# Fitting a minibinder to the helices of a hemerythrin-like protein

A helical surface that mixes hydrophobic patches with charged side chains poses an awkward chemical problem: a binder has to cover the patches without burying the charges unpaired. The target here was a hemerythrin-like domain-containing protein from Comamonadaceae, and its partner was a 66-residue minibinder. All structures and binding effects described below were computed, not measured.

Target sequence: MAQDAIDLLDADHQRVETLFRDYLSAGSDAAAKADLAQIICMELTLHAALEEELFYPAFREATKDEKLVQEARDEHDQAKQLIAQAESTDNLDALVAELQRTVQHHVMEERLQIFPKARSAGLDLAALATRLEARKAELVASLQEA

Starting binder: NSPFFTARELRRTFERVKGRSRRHKRSFLRLLLILAAAYKNSPDPEYQEAYREARALIEELKRRLQ

Here is the predicted structure of the unmutated complex.
């Protein structure tokens, strides 16, 4: 049961980590790998959008830590370049491996620096969780147009 | 601060995707829908440029997928 904004964001991290493991476990099943890569990229895009729109601005306001926010955004930029390439690559395994490394580094930095600092700064993590859940539902609803 | 995907990046990706399978096109369409919804109300001109590009590409992909 998700309790606050950090719990929600870290649950996203855990889901993506599981998807990367599933990708690696799919072996020579190219169709399964293609499906998993698409799910990974969608989950990461949604997660990054929510962080950039809601979490990072609240974090920046509470902590005044512009540098840490910029570093997190730079890591998002690295991931987005790989996500864009995934839509058209002929070497999916290499791309997913690089994406996994980029995501692992980013998740580690959030767990070790951003999340603890958010807690110590006294962000209203319960209110932010409500906003994140509502916005996520809104963004996911846009997929109905597909 | 720049959008997660710029208008130029979206167009470049579309040019590679438009000749790929229906599965690839549908995957990119879903990604565009998320981004368009995320950028729609941003006051930043660069985000609005990306929003407009995403909407244009959504319509073009929907036509190709008919």
């Amino acid at each position: 049961m998700a309790q606050d904004a950090i719990d929600l964001l870290d649950a996203d991290h855990q889901r993506v980590e599981t998807l990367f493991r599933d990708y690696l476990s799919a072996g020579s099943d190219a169709a399964a790998k293609a499906d998993l890569a698409q799910i990974i990229c969608m989950e990461l895009t949604l997660h990054a959008a929510l962080e950039e729109e809601l979490f990072y601005p609240a974090f920046r306001e509470a902590t005044k830590d512009e540098k840490l926010v910029q570093e997190a955004r730079d890591e998002h930029d690295q991931a987005k370049q790989l996500i864009a390439q995934a839509e058209s690559t002929d070497n999916l395994d290499a791309l997913v491996a690089e994406l996994q490394r980029t995501v692992q580094h980013h998740v580690m930095e959030e767990r070790l620096q951003i999340f603890p600092k958010a807690r110590s700064a006294g962000l209203d993590l319960a209110a932010l969780a409500t906003r994140l859940e509502a916005r996520k539902a809104e963004l996911v609803a846009s997929l109905q147009e597909a | 601060n720049s959008p997660f995907f710029t208008a130029r990046e979206l167009r470049r990706t579309f040019e590679r995707v438009k000749g790929r399978s229906r599965r690839h096109k549908r995957s990119f369409l879903r990604l565009l829908l998320i981004l368009a919804a995320a950028y729609k109300n941003s006051p930043d001109p660069e985000y609005q440029e990306a929003y407009r590009e995403a909407r244009a590409l959504i319509e073009e992909l929907k036509r190709r997928l008919q």

In the starting model, the binder's N-terminal loop and first helix lay along the target from His76 to Ser88. Its second helix ran past target Gln38, Met42 and Thr45 to the C-terminal stretch, and its third helix approached target Glu145.

## Trial 1: Phe5Gln/His24Ser

Introduced into the starting binder, Phe5Gln/His24Ser gave a predicted affinity that was severely compromised. Phe5, in the N-terminal loop, had rested against target Lys80, Ile83 and Ala84, whereas Gln5 only grazed Gln81. Ser24, in the second helix, gained a hydrogen bond to the target's Glu87 backbone, but the binder shifted and its Phe4 left Thr45, Ala48 and His76. Losing aromatic packing was a plausible cause, although the substitutions were not separated. Both were dropped.

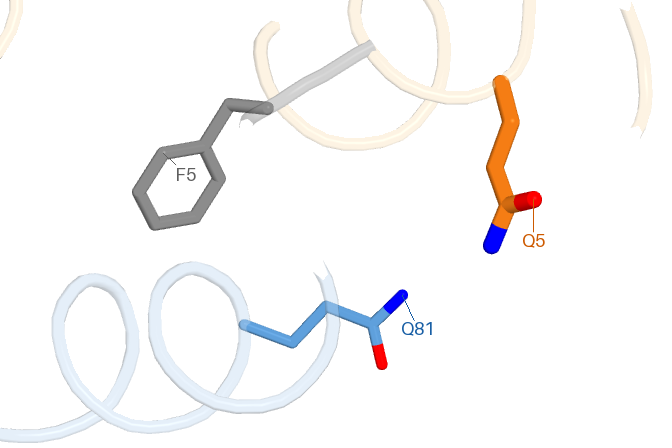
Phe5Gln near target Gln81, with the old binder laid onto the new pose; in close-ups the old side chain is gray, the new one orange and target residues blue. Throughout, dashed lines are the polar contacts of just the one model drawn; the text follows the consensus of the predictions, so the two can differ.

## Trial 2: Ala37Val

Ala37Val came out as strongly unfavorable for predicted binding and was discarded. In the second helix, Ala37 had touched target Leu139 and hydrogen-bonded through its backbone to Arg135. The variant could not be placed reliably, so contacts offered no explanation. Valine branches at its beta carbon, which may have suited this helical position poorly.

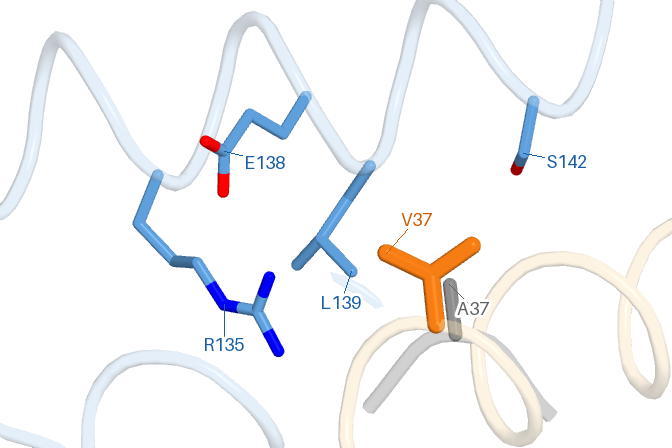
Ala37Val with target Arg135, Glu138, Leu139 and Ser142.

## Trial 3: Leu33Val

The binder was altered by Leu33Val, and its modelled grip loosened. Leu33, also in the second helix, had reached target Leu143, Glu145 and Ala146. Valine touched Ser142, Leu143 and Ala146, but lost Glu145 and the backbone hydrogen bond to Ser142. Binder Arg55 also lost its salt bridge to Glu145. A shorter side chain seemed less able to hold the target's C-terminus, and leucine stayed.

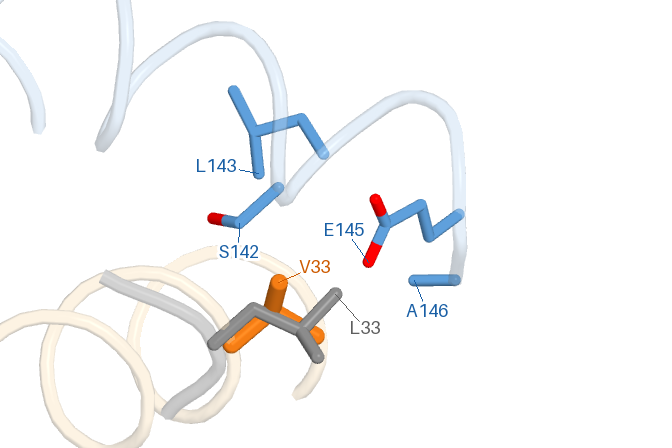
Leu33Val with target Ser142, Leu143, Glu145 and Ala146.

## Trial 4: Thr13Ile/Arg20Thr

In the Thr13Ile/Arg20Thr variant, predicted binding was stronger than in the starting binder. Position 13, in the first helix, moved its contact from target Glu87 to Ala84, a natural partner for nonpolar isoleucine. In the following loop, Arg20 had engaged target Ser88 and Asp90, while threonine merely brushed Glu87.

New hydrogen bonds joined binder Arg16 to the Ala84 backbone and binder His24 to Glu87. This edge may have settled into a better fit, though neither substitution could be credited alone. The variant became the best design so far.

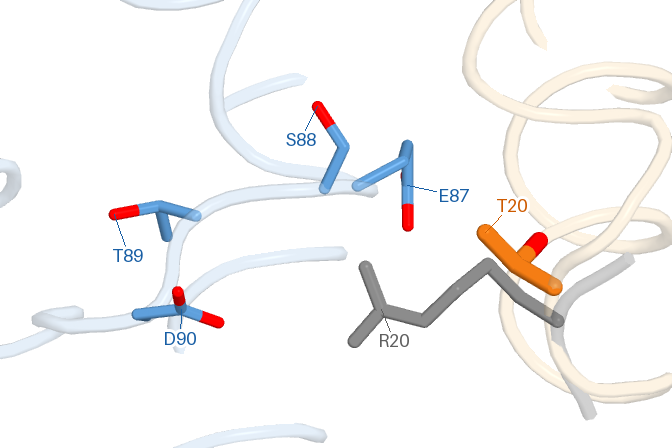
Arg20Thr with target Glu87, Ser88, Thr89 and Asp90.

## Trial 5: Arg23Tyr

When Arg23Tyr was introduced, the computed verdict was a large impairment. Arg23, early in the second helix, had formed a salt bridge with target Asp35 and leaned on Gln38. Tyrosine hydrogen-bonded to both but offered no positive charge, and binder His24 lost its hydrogen bonds to Glu87. Neutral hydrogen bonds were apparently a poor replacement for the ion pair, so arginine remained.

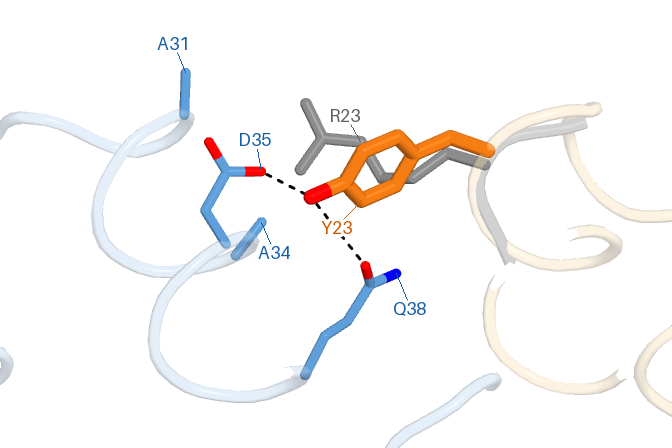
Arg23Tyr with target Ala31, Ala34, Asp35 and Gln38.

## Trial 6: Leu31Ile

According to the model, Leu31Ile likely enhanced binding. Leu31, in the second helix, had made only glancing contact with target Met42, Thr45 and Ile83. Isoleucine was similarly light, adding Cys41. Elsewhere, binder Arg23 picked up Ala34 and binder Ile34 lost Leu139. These small changes did not clearly explain the gain, though the isomer's shape may have suited the largely nonpolar patch. It joined Thr13Ile/Arg20Thr in the best design so far.

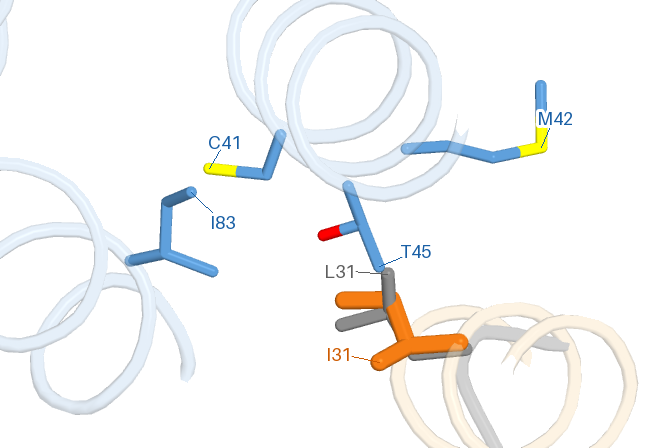
Leu31Ile with target Cys41, Met42, Thr45 and Ile83.

## Trial 7: Arg30Thr/Ala37Glu

With Arg30Thr/Ala37Glu in the binder, predicted affinity was roughly conserved. Thr30, in the second helix, kept arginine's contact with target Leu143 but lost Met42. Glu37 preserved the backbone hydrogen bond to Arg135 and added a salt bridge to it, while approaching the like charge of Glu138. Gains and losses may have cancelled, and the pair was not kept. Since glutamate fitted, size alone was unlikely to explain the earlier Ala37Val result.

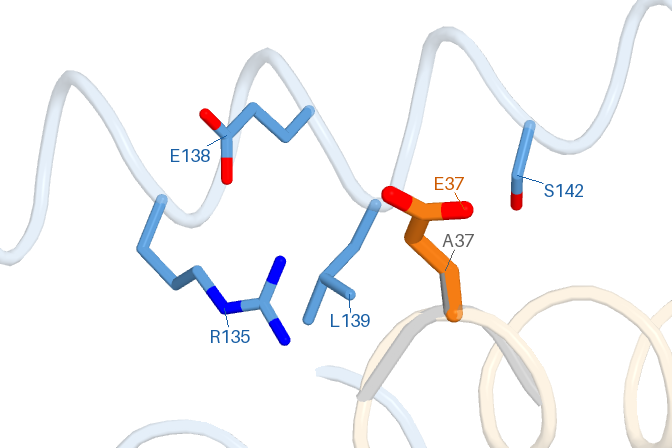
Ala37Glu with target Arg135, Glu138, Leu139 and Ser142.

## Trial 8: Ser27Arg/Ile31Ala

The predicted effect of Ser27Arg/Ile31Ala was highly unfavorable, and the pair was rejected. Ser27, one helical turn from Ile31, had sat against target Gln38 and hydrogen-bonded to Glu87. No dependable binding arrangement emerged for the variant. Arginine might have crowded that space, or alanine might have left a gap over target Met42 and Ile83, but the trial could not distinguish these possibilities.

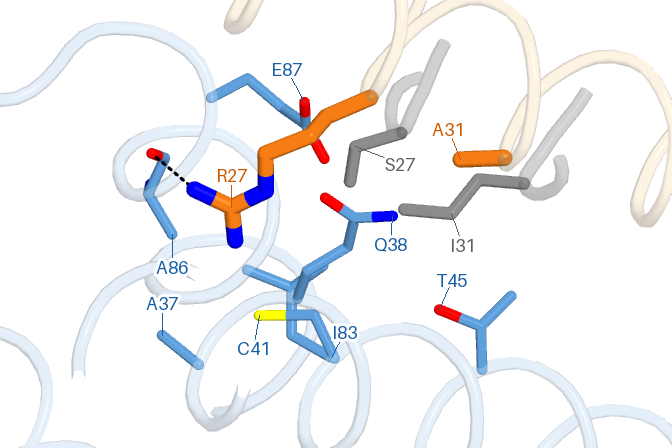
Ser27Arg/Ile31Ala with target Ala37, Gln38, Cys41, Thr45, Ile83, Ala86 and Glu87.

## Trial 9: Asn1Glu

Asn1Glu altered the binder's first residue and left its predicted grip about as it was. Asparagine had hydrogen-bonded to target Arg73, while glutamate formed salt bridges with Arg60 and Arg73. Ion pairs at a chain end may earn little, because water competes for them and the terminus can move. The substitution was not carried forward.

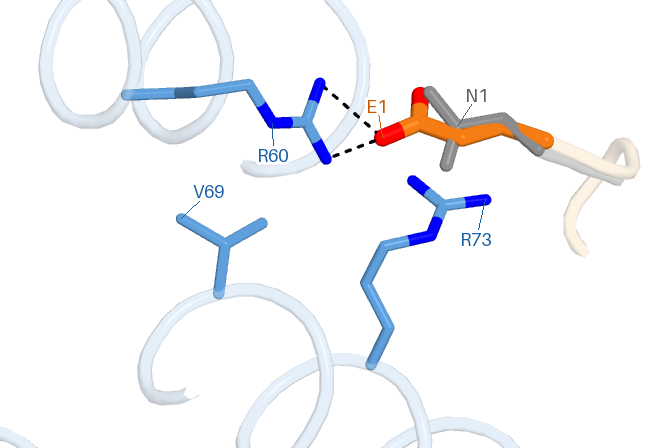
Asn1Glu with target Arg60, Val69 and Arg73.

## Trial 10: Leu33Ser/Arg55Lys

In the Leu33Ser/Arg55Lys variant, computed binding was weaker than in the best design so far. Ser33 retained the backbone hydrogen bond to target Ser142 but gave up leucine's packing against Leu143, Glu145 and Ala146. Lys55, in the third helix, failed to maintain arginine's salt bridge to Glu145. Either loss could have loosened the hold on the target's C-terminus, and neither substitution was kept.

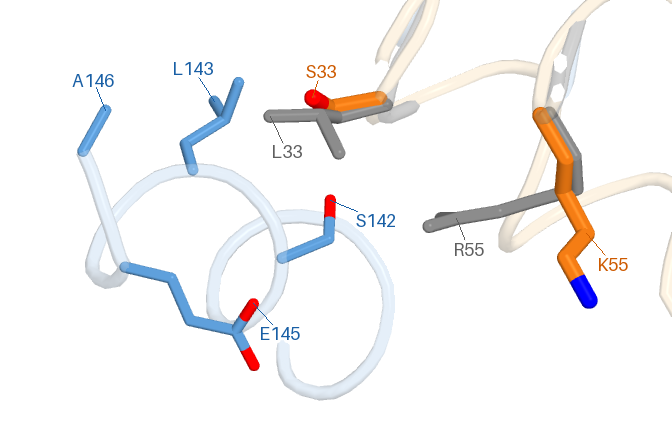
Leu33Ser/Arg55Lys with target Ser142, Leu143, Glu145 and Ala146.

## Trial 11: Glu9Leu/Leu29Tyr

With Glu9Leu/Leu29Tyr, the model's verdict was a severe impairment of binding. Glu9, in the first helix, had paired with target Lys80, and Leu29, in the second, had touched Ala146. The variant's position on the target was too uncertain to interpret. Leucine could not supply the salt bridge, but the bulkier tyrosine might also have contributed. Both were set aside.

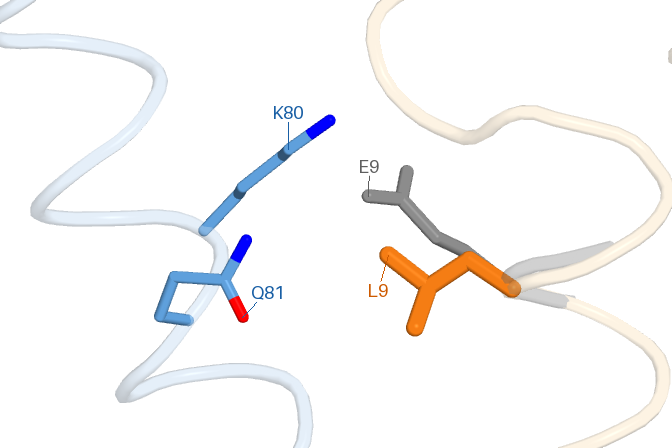
Glu9Leu near target Lys80 and Gln81, with the variant laid onto the earlier design's pose.

## Trial 12: Ser27Asp/Arg55Lys

Going by the model, Ser27Asp/Arg55Lys likely diminished binding greatly, and it was dropped. No trustworthy complex was obtained. Aspartate would have put a negative charge where serine had hydrogen-bonded to target Glu87, making repulsion a reasonable suspicion. However, the accompanying lysine replaced a salt-bridge partner of target Glu145, so the cause remained open.

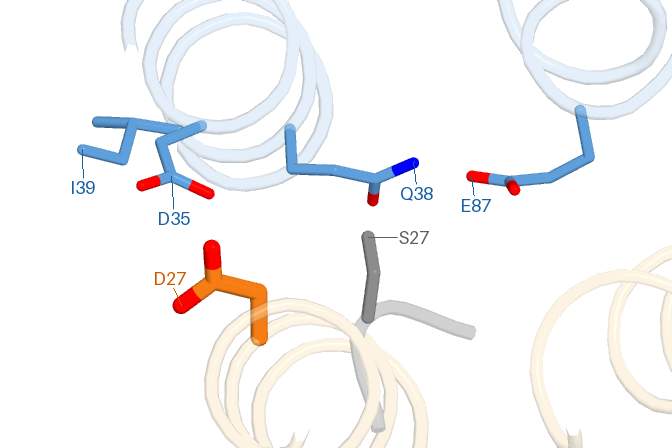
Ser27Asp with target Asp35, Gln38, Ile39 and Glu87.

## Trial 13: Glu9Gln

Introduced alone, Glu9Gln sharply compromised predicted affinity. Glutamine has nearly the shape of glutamate without the charge, and it lost the salt bridge to target Lys80 without finding another lasting contact. Binder Phe4 also lost His76, and binder His24 lost its hydrogen bonds to Glu87. This suggested that the charge helped position the binder, consistent with Glu9Leu/Leu29Tyr. Glutamate stayed.

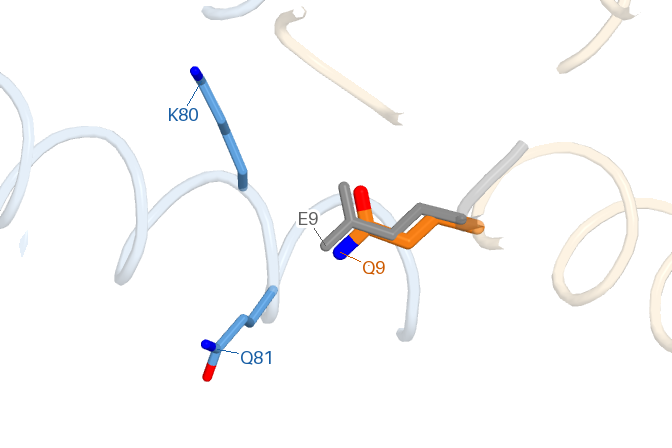
Glu9Gln with target Lys80 and Gln81.

## Trial 14: Asn1Tyr

Asn1Tyr registered as essentially neutral for predicted binding and was not adopted. In place of asparagine's hydrogen bond to target Arg73, tyrosine lay against Arg60, Val69 and Arg73 and hydrogen-bonded to Glu66. As with glutamate, a wider reach from the binder's terminus seemed to add little.

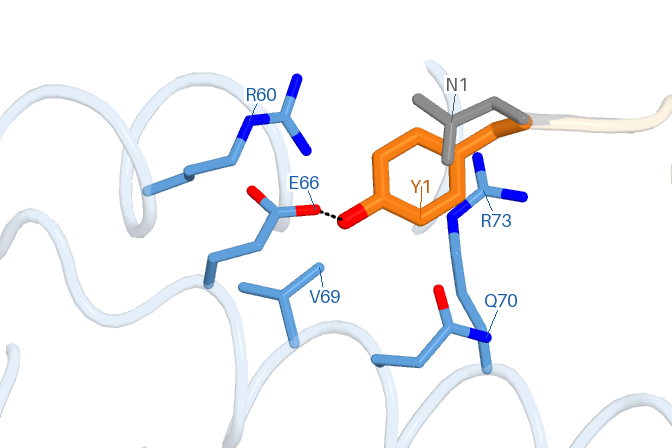
Asn1Tyr with target Arg60, Glu66, Val69, Gln70 and Arg73.

## Trial 15: Phe4Ser

The binder was changed by Phe4Ser, which loosened its computed grip drastically. From the N-terminal loop, the phenylalanine ring had nestled among target Thr45, Ala48, His76, Lys80 and Ile83. Serine hydrogen-bonded to Asp77 and Lys80 but left most of that surface uncovered. Binder Phe5 also lost Ile83 and Ala84, and the salt bridge from binder Glu9 to Lys80 broke. The ring appeared to anchor this whole segment and was retained.

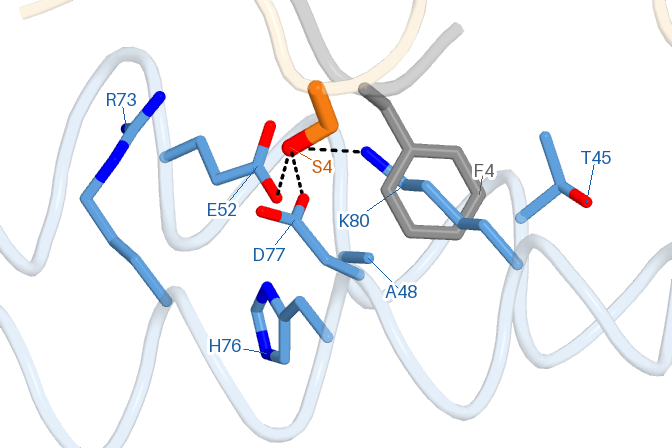
Phe4Ser with target Thr45, Ala48, Glu52, Arg73, His76, Asp77 and Lys80.

## Trial 16: Asn1Gln

The Asn1Gln variant was predicted to bind about as strongly as the best design so far. The longer amide still touched target Arg73 but no longer hydrogen-bonded to it, suggesting that this bond was dispensable. Asparagine remained in place.

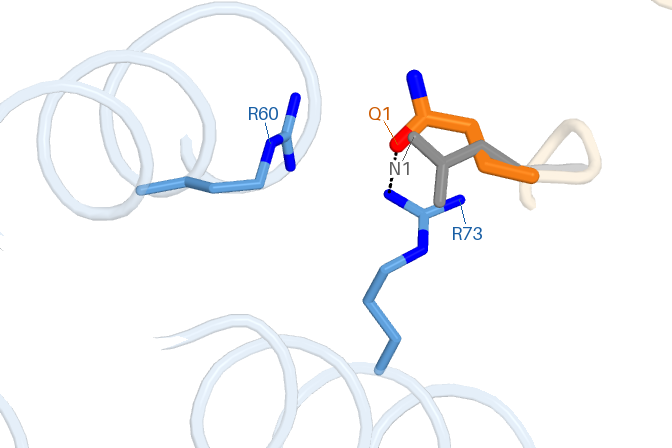
Asn1Gln with target Arg60 and Arg73.

## Trial 17: Phe4Tyr/Ala37Val

Once Phe4Tyr/Ala37Val was introduced, the predicted verdict was a major impairment. Tyr4 kept most of the ring's packing and added hydrogen bonds to the target backbone at His76 and Lys80, but lost Ile83. Val37 held on to Arg135 and Leu139 and also met Glu138 and Ser142, while binder Ala38 lost Leu139. Because Ala37Val had already been damaging alone, the drop could not be pinned on tyrosine. Neither was kept.

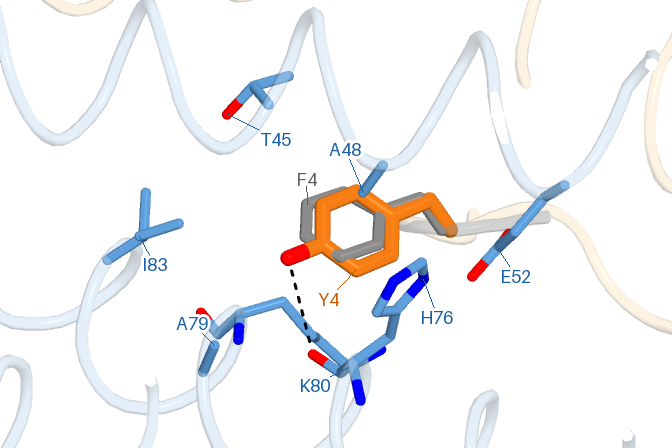
Phe4Tyr with target Thr45, Ala48, Glu52, His76, Ala79, Lys80 and Ile83.

## Trial 18: His24Ala/Leu33Lys

By the model's account, His24Ala/Leu33Lys likely had little effect on binding, and it was not adopted. Ala24 still touched target Glu87 but lacked histidine's hydrogen bonds. Lys33 kept the backbone bond to Ser142, lay along Ser142 and Leu143, and hydrogen-bonded to the Glu145 backbone. Its long hydrocarbon stem may have stood in for leucine as valine and serine could not. The His24 hydrogen bonds looked replaceable, at least in this combination.

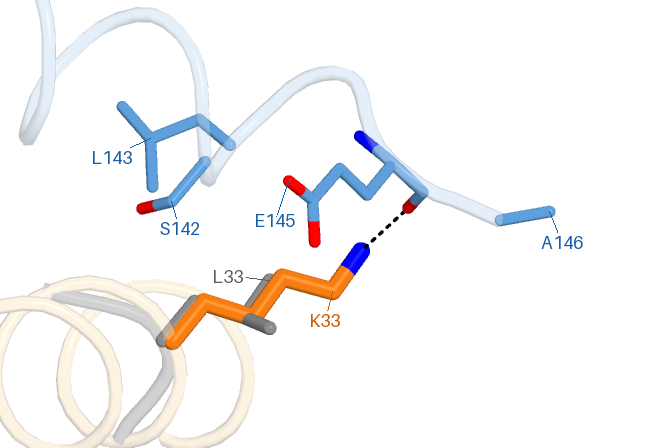
Leu33Lys with target Ser142, Leu143, Glu145 and Ala146.

## The final design and the target's preferences

The best design overall carried Thr13Ile/Arg20Thr/Leu31Ile. It was predicted to bind far better than the starting binder, with a confidently modelled interface.

Final binder: NSPFFTARELRRIFERVKGTSRRHKRSFLRILLILAAAYKNSPDPEYQEAYREARALIEELKRRLQ

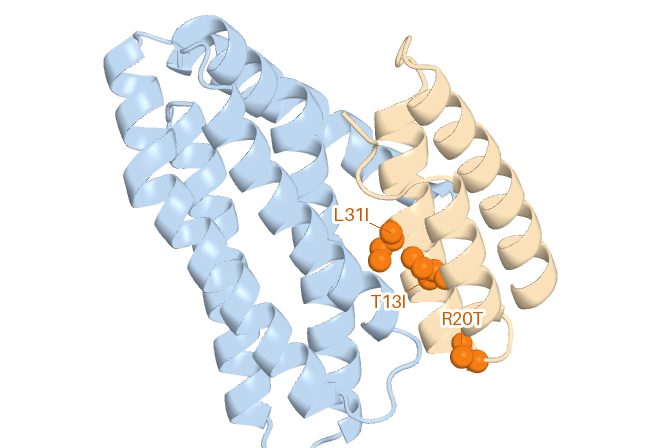
The whole final complex, with the target pale blue, the binder pale orange and the side chains that differ from the start as orange spheres.

The predictions favored an aromatic anchor at binder position 4, probably supported by Phe5, over the patch around target Lys80 and Ile83. They also favored specific charge pairs: binder Glu9 with target Lys80, and binder Arg23 with target Asp35. Isoleucine was preferred to leucine at binder position 31, and Ile13 with Thr20 was favored as a pair.

At the target's C-terminus, the models preferred a long side chain at binder position 33 and accepted alanine at 37, or glutamate alongside Thr30. Small, neutral Ser27 looked the safest partner for target Glu87, although its replacements were only tested with other substitutions. Binder position 1 accepted varied chemistry without predicted gain. The changes to avoid, on these predictions, were removing the ring at position 4, neutralizing position 9 or 23, shortening position 33 and placing valine at 37.